Mutations in a nanobody modelled against Strongyloidea profilin

A tryptophan in a loop near the amino terminus marked one side of the site on Strongyloidea profilin, an actin-binding protein. Beside it lay a β-strand and two helices. All structures and outcomes described here came from computation, and no affinity was measured.

Target sequence: MNKVTDFDSSPNWITQEEAAAAGRGFANKDGLLGTGLKFEGEKYFVLNADDDRVIGKKGSQGFFIYKTGQAVIISIYEGGVQPEACSKTTGALADYFKSINY

Starting nanobody: QVQLVETGGGLVQAGGSLRLSCVASGGTFSNYAIGWFRQAPGKERDFVAGIFWSDGITYYQDSVKGRFTISRDNAKNTVYLQMNSLKPEDTAVYYCKAMRILGNSILVNRDVWGRGTLVTVSS

Predicted structure:
Amino acid sequence: MNKVTDFDSSPNWITQEEAAAAGRGFANKDGLLGTGLKFEGEKYFVLNADDDRVIGKKGSQGFFIYKTGQAVIISIYEGGVQPEACSKTTGALADYFKSINY
Amino acid sequence: QVQLVETGGGLVQAGGSLRLSCVASGGTFSNYAIGWFRQAPGKERDFVAGIFWSDGITYYQDSVKGRFTISRDNAKNTVYLQMNSLKPEDTAVYYCKAMRILGNSILVNRDVWGRGTLVTVSS
């Protein structure tokens, strides 16, 4: 039985299938807006999707997905976290990867 | 369950050096990308340096390239950030973050941050 600790990052329970669907969604953004995405077995609504970013929520929880040249970065936040802070941190890493063509 | 702890911060004069450590417990870094981020007072948290554990490929923010070196010690489940030629603008709380790699190019992160380790560079 795995447990979540209080450190700043941990293994995520997102499955490979869930992550792959998120990555493929950039090629089918209208589909994402209609179906949402699933993370850790829970369905999230997709609120916005463009070529570089997908934003979604499930109540007070949510996600930001950023696409770079070679990577897709998925950040999930829980209630009590400001979505803007999650977006800025994830975006900063994405911007860096873009700057080095990753 | 992997837990990360940042250590090694302190007060140092400009031009000095510090070495930060990010220690994993409860698991290993295999299948992870580990990055250092920093947040100065009143600023956003910014990327500093990163390393892919499996192949050792490293990445650096331009402002620290040539001064900072990220490295790993597989036996100790530890990632280091060697910071040389420190400047007052390097003053910040430094955080390490492990992002799980799924598939070839998908990084997954929970937006949960530890306490970090404070680096203060005096002029």

Numbering was sequential along each chain and followed no antibody scheme. In the starting model, binder CDR3 residues S105, L107, N109 and D111 paired through their backbones with target V72, I74 and I76. Framework residues F37, F47 and W113 lay against the target helix bearing T89, L93 and Y96. Each step mutated the working design, the best so far, and was compared with it.

For the first step, D111S/V112W in CDR3, predicted binding moved sharply downward. Binder D111 had bonded to the backbone of target I76 and rested against Y77 and C86, whereas serine only grazed E78. Neither residue at 112 made steady contact. The pose shifted, and binder W113 left target T89. The shorter side chain may have loosened this end of the pairing, although the mutations were not separated.

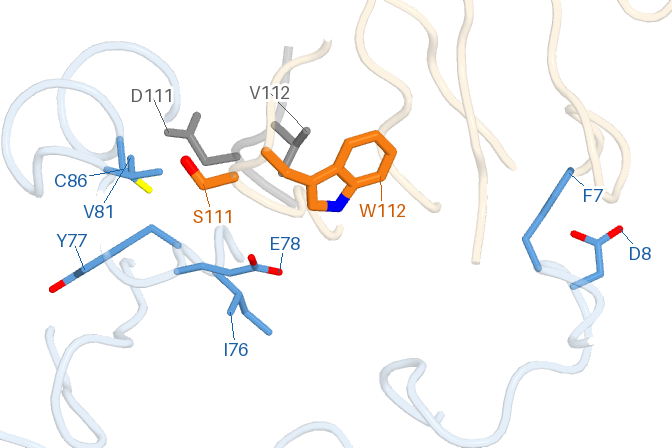
D111S/V112W near target I76, Y77 and C86, with old side chains gray, new ones orange and target residues blue. Here and below, any dashes link polar atoms that lie close in one sampled model; the text follows the consensus of the predictions, so the two can differ.

The predicted effect of R100K in CDR3, judged against the working design, was neutral. Arginine had only brushed target I14, while lysine lay against W13. The exchange preserved a long, positively charged side chain, which may explain the tolerance. It was not adopted at this step.

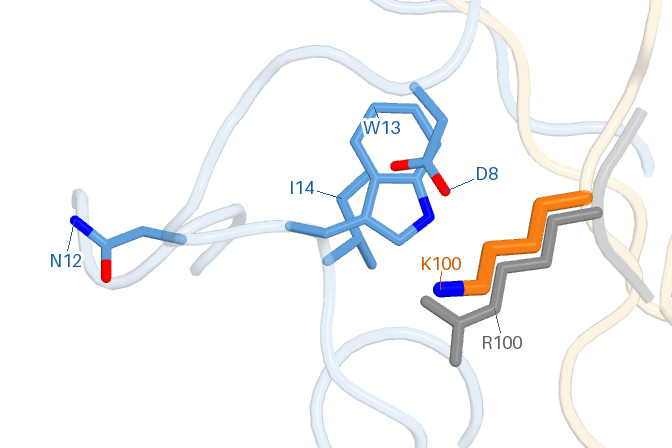
R100K beside target W13 and I14.

Following V108H/N109Q in CDR3, predicted binding was reduced. Histidine retained the valine's contacts with target I14 and I74 and added W13, while glutamine reproduced the asparagine's bonds to I74, S75 and I76. The pose shifted, perhaps to accommodate the larger side chains, but no lost contact accounted for the decline.

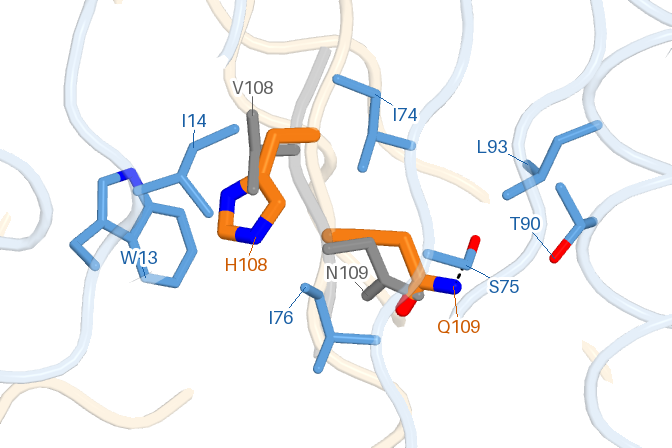
V108H/N109Q with target W13, I14, I74 and S75.

With S105A, predicted binding also went down. Binder S105 had hydrogen-bonded to the backbones of target Q70 and V72 and touched A71; alanine made only glancing contacts. In the shifted pose, binder N104 and I106 took up backbone bonds to the strand, and I106 no longer packed against target A19 and I74. This suggested that the strand pairing had slipped out of register.

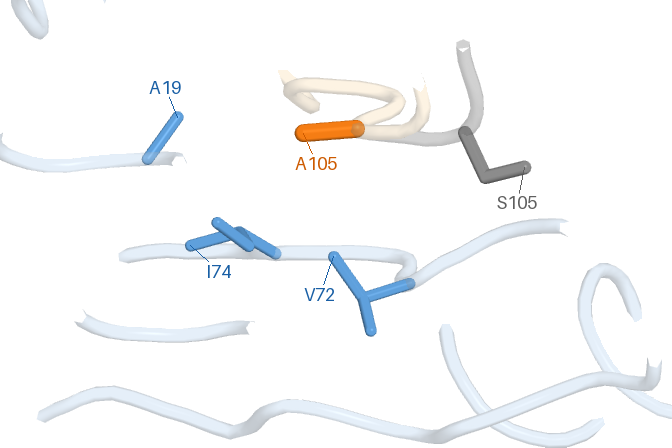
S105A near target A19, V72 and I74, with the old binder laid onto the new pose.

The effect of I106V/D111S was a large reduction in predicted binding, and no pose could be assigned with confidence. Both mutations shortened contacting side chains: binder I106 had covered target A19 and I74, and D111 had met Y77 and C86. This second poor result with D111S cast suspicion on serine without isolating it.

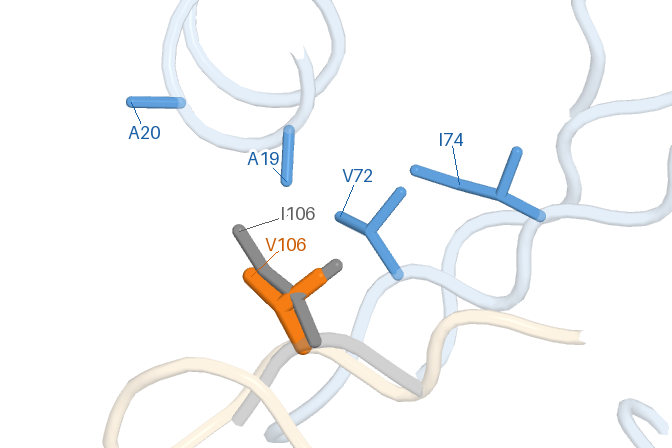
I106V with target A19, A20, V72 and I74.

After L107Y, modelled binding was weaker. Tyrosine kept the leucine's backbone bonds to target V72 and I74 and added contacts with A71, F97 and Y102. Elsewhere, however, binder F47 lost target L93, binder Y60 lost its bond to Y96, and binder L102 left I14. The ring may have been too bulky here, displacing the framework from the helix.

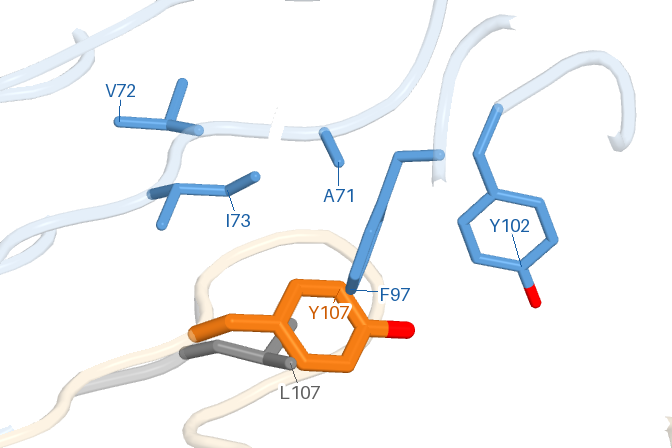
L107Y among target A71, V72, F97 and Y102.

For R100K/R110G, the predicted change was steeply downward, leaving no reliable pose. Binder R110 in CDR3 had formed salt bridges with target E40 and E78, which glycine could not do. Because R100K alone had been neutral, the likely cause was R110G, through lost charge pairing or added backbone flexibility.

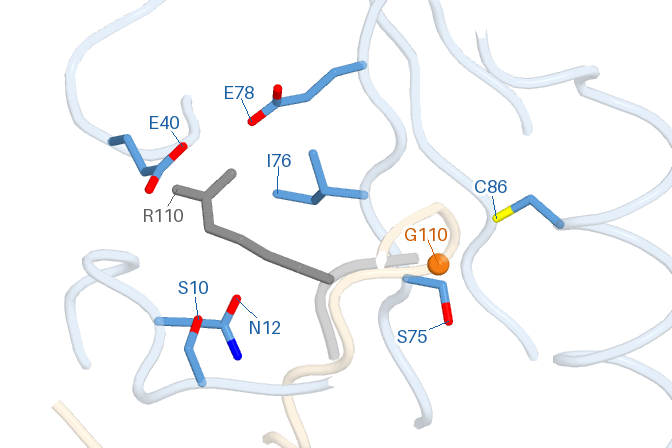
R110G near target E40 and E78, with the variant laid onto the earlier design's pose.

Against the working design, G103V/R110Y in CDR3 caused a large predicted loss, again without a credible pose. Binder G103 had scarcely reached target Q16, and tyrosine at 110 offered no positive charge to E40 and E78. The result fitted a need for arginine, although valine might also have strained the loop.

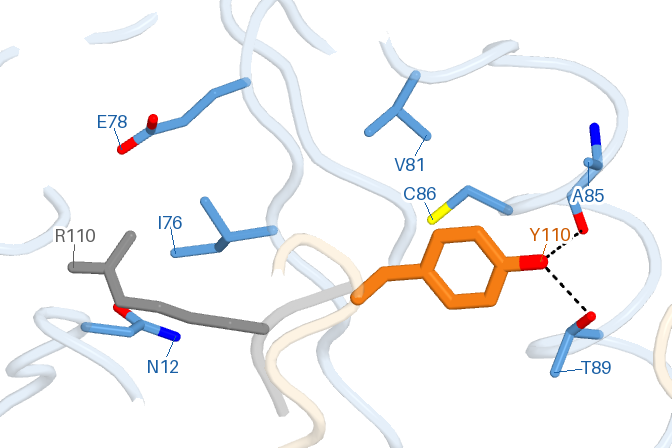
R110Y near target I76, E78 and C86.

Following I106L/D111E, predicted binding was essentially unaltered. Leucine stayed on target A19 and exchanged I74 for V72. Glutamate preserved the aspartate's contacts, reached V81 and hydrogen-bonded to T89, while binder L102 lost target A19. Retaining hydrophobic and acidic character at these positions appeared acceptable, but the added contacts brought no net gain, and the starting sequence remained the working design.

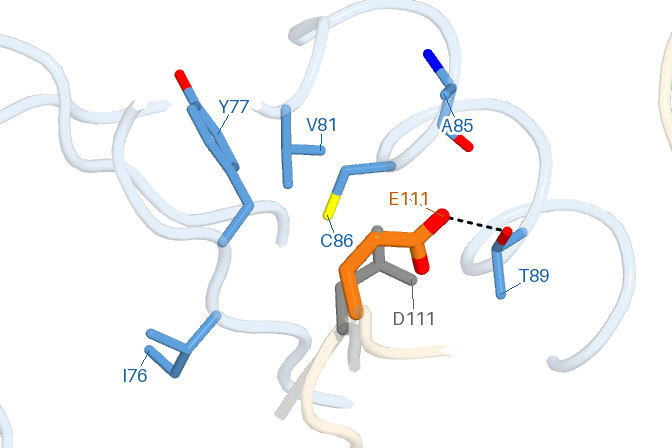
D111E with target Y77, V81, C86 and T89.

With A98S/L102P in CDR3, predicted binding fell sharply, and the complex could not be modelled with confidence. Binder A98 had made no steady contact, but L102 had lain against target I14 and A19. Proline might have removed that packing and constrained the loop, though a contribution from the serine could not be excluded.

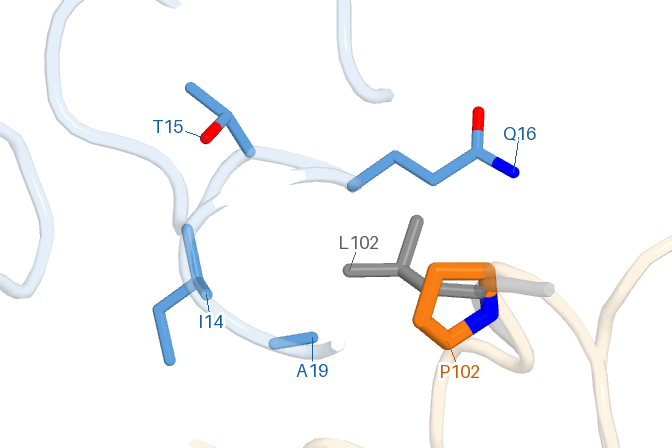
L102P near target I14, Q16 and A19.

The predicted effect of L102I/S105K was an improvement, and the pair entered the working design. Isoleucine remained on target A19 and traded I14 for Q16. Lysine kept the backbone bond to V72 but gave up the serine's contacts with Q70 and A71. These changes did not explain the gain, and neither mutation could be credited alone. They did suggest that the hydroxyl was dispensable, and that the earlier loss with alanine had more to do with the altered pairing.

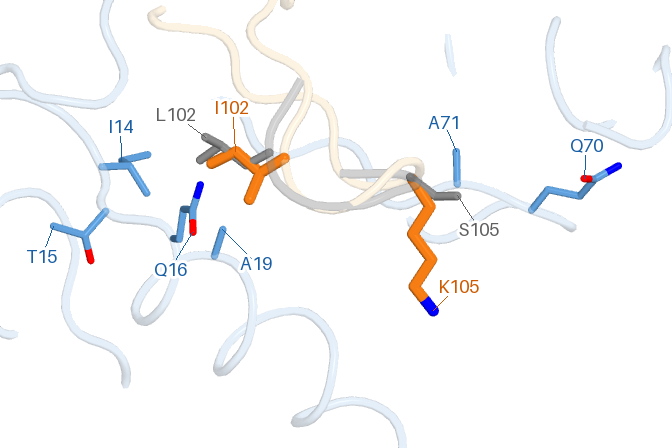
L102I/S105K with target Q16, A19, Q70 and A71.

Following R100K/I106F, predicted binding was enhanced, and both mutations were carried forward. In the working design, binder R100 had touched target W13 and bonded to the I14 backbone; lysine kept only the W13 contact. Phenylalanine spread over A19, A20, G23 and V72, where isoleucine had met A19 and I74. Alanine and glycine leave a shallow surface on a helix, which plausibly suited a broad ring. Binder F37 also gained target L93, and N109 made a further bond to the I74 backbone.

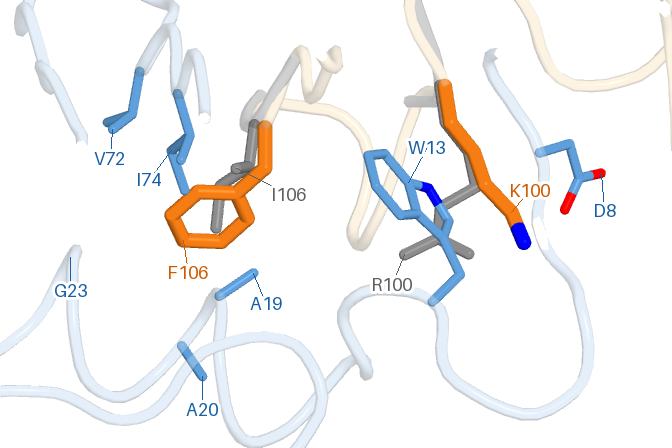
R100K/I106F with target W13, A19, A20, G23 and V72.

For L107I/V108Q, the predicted direction was strongly downward. Binder L107 by then also touched target I73 and F97, and isoleucine preserved all its contacts. Glutamine bonded to the backbones of W13 and I14 but lost the valine's packing on I74. Binder N109 lost its added bond, and E44 its packing on target K88. As with histidine, a larger polar residue at 108 may have suited the hydrophobic surface poorly, although neither was tested alone.

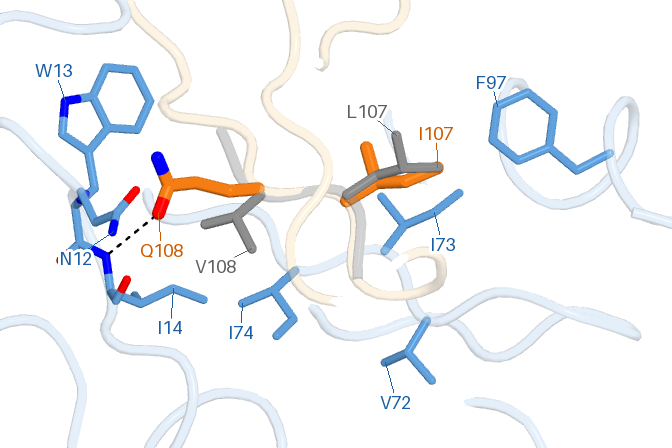
L107I/V108Q with target W13, I14, I73, I74 and F97.

The effect of the reversion F106I was a reduction in predicted binding. Isoleucine returned to target A19 and I74, uncovering A20, G23 and V72, and the contacts recently gained by binder F37 and N109 disappeared. Because K100 was unchanged, this step isolated the benefit of phenylalanine, which was kept.

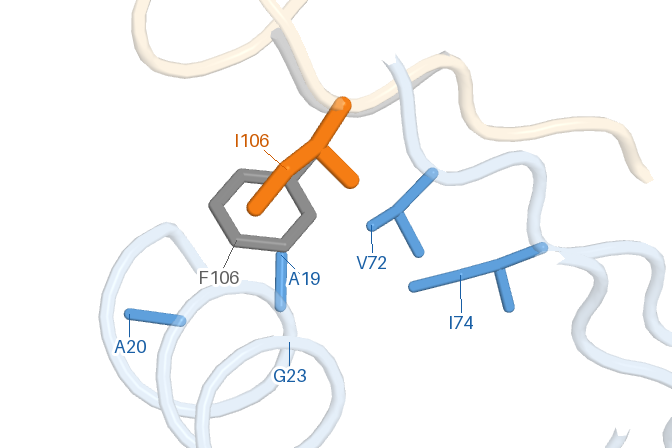
F106I with target A19, A20, G23 and I74.

After F29S/L107I, predicted binding was lower. In CDR1, serine replaced the phenylalanine's packing on target F7 with a hydrogen bond to D8. Isoleucine again matched the contacts of L107, and binder N109 again lost its added bond to I74. Either the missing aromatic contact or β-branching at 107 could have been responsible.

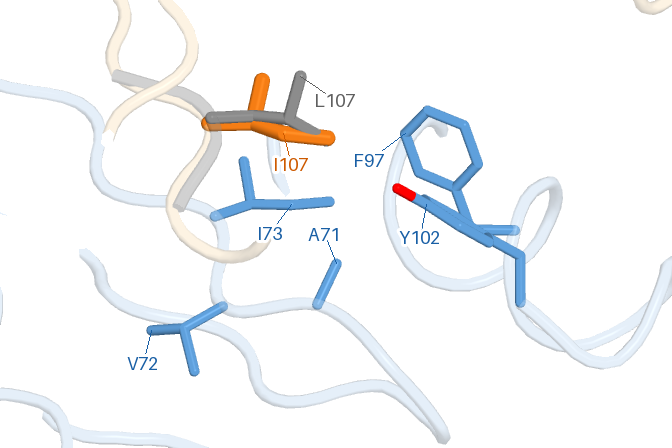
L107I with target V72, I73 and F97.

With A33F in CDR1, predicted binding moved strongly upward, and the mutation was adopted. Alanine had made no steady contact, whereas phenylalanine reached target L93 and F97; binder R45 also came to rest on T89. The ring probably filled unused space over the hydrophobic face of this helix, and as the only mutation it accounted for the gain.

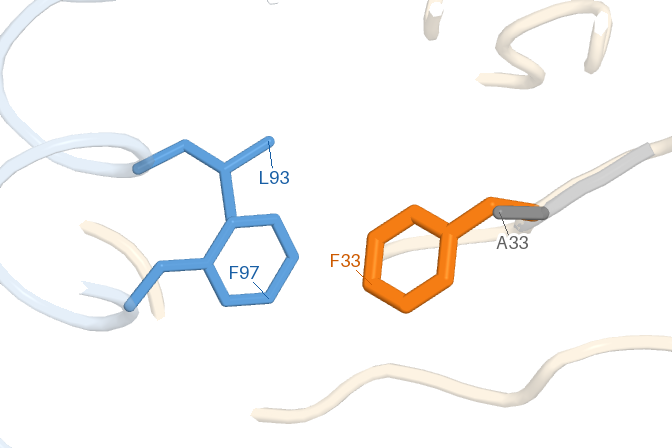
A33F with target L93 and F97.

The best design overall carried A33F/R100K/L102I/S105K/I106F. It was predicted to bind far better than the starting nanobody, and its interface was modelled with confidence.

Final nanobody: QVQLVETGGGLVQAGGSLRLSCVASGGTFSNYFIGWFRQAPGKERDFVAGIFWSDGITYYQDSVKGRFTISRDNAKNTVYLQMNSLKPEDTAVYYCKAMKIIGNKFLVNRDVWGRGTLVTVSS

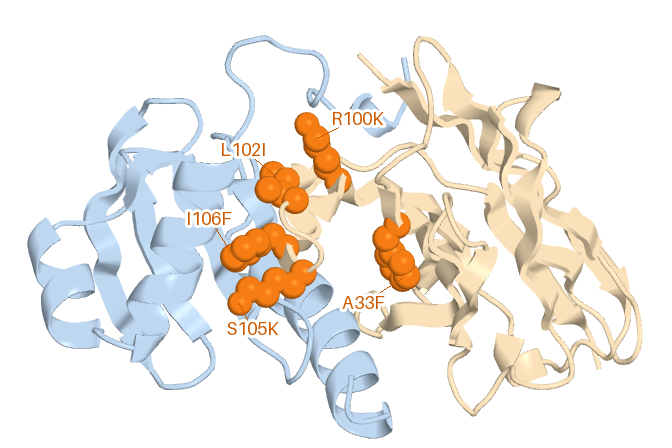
The final complex, with the target pale blue, the binder pale orange and side chains differing from the start as orange spheres.

The predictions favored a CDR3 paired in register with target V72, I74 and I76 through binder positions 105, 107, 109 and 111, with hydrophobic cover for the flanking helices. The clearest gains came from phenylalanine at binder 33, against target L93 and F97, and at 106, over A19, A20 and G23. Framework F37, F47 and W113 supplied further packing along T89, L93 and Y96. Less certainly, since the evidence came from paired mutations, the models preferred arginine at 110 for target E40 and E78, an acidic residue at 111, valine at 108 against I14 and I74, and leucine or isoleucine at 102. Position 100 accepted arginine or lysine beside target W13, and 105 accepted serine or lysine.

The predictions disfavored alanine at 105 and tyrosine at 107, where leucine remained the best choice tried. Designs with proline at 102, larger polar residues at 108, an uncharged residue at 110 or serine at 111 also fared poorly. Added contacts were not enough for a predicted gain when the strand pairing or the framework packing was disturbed.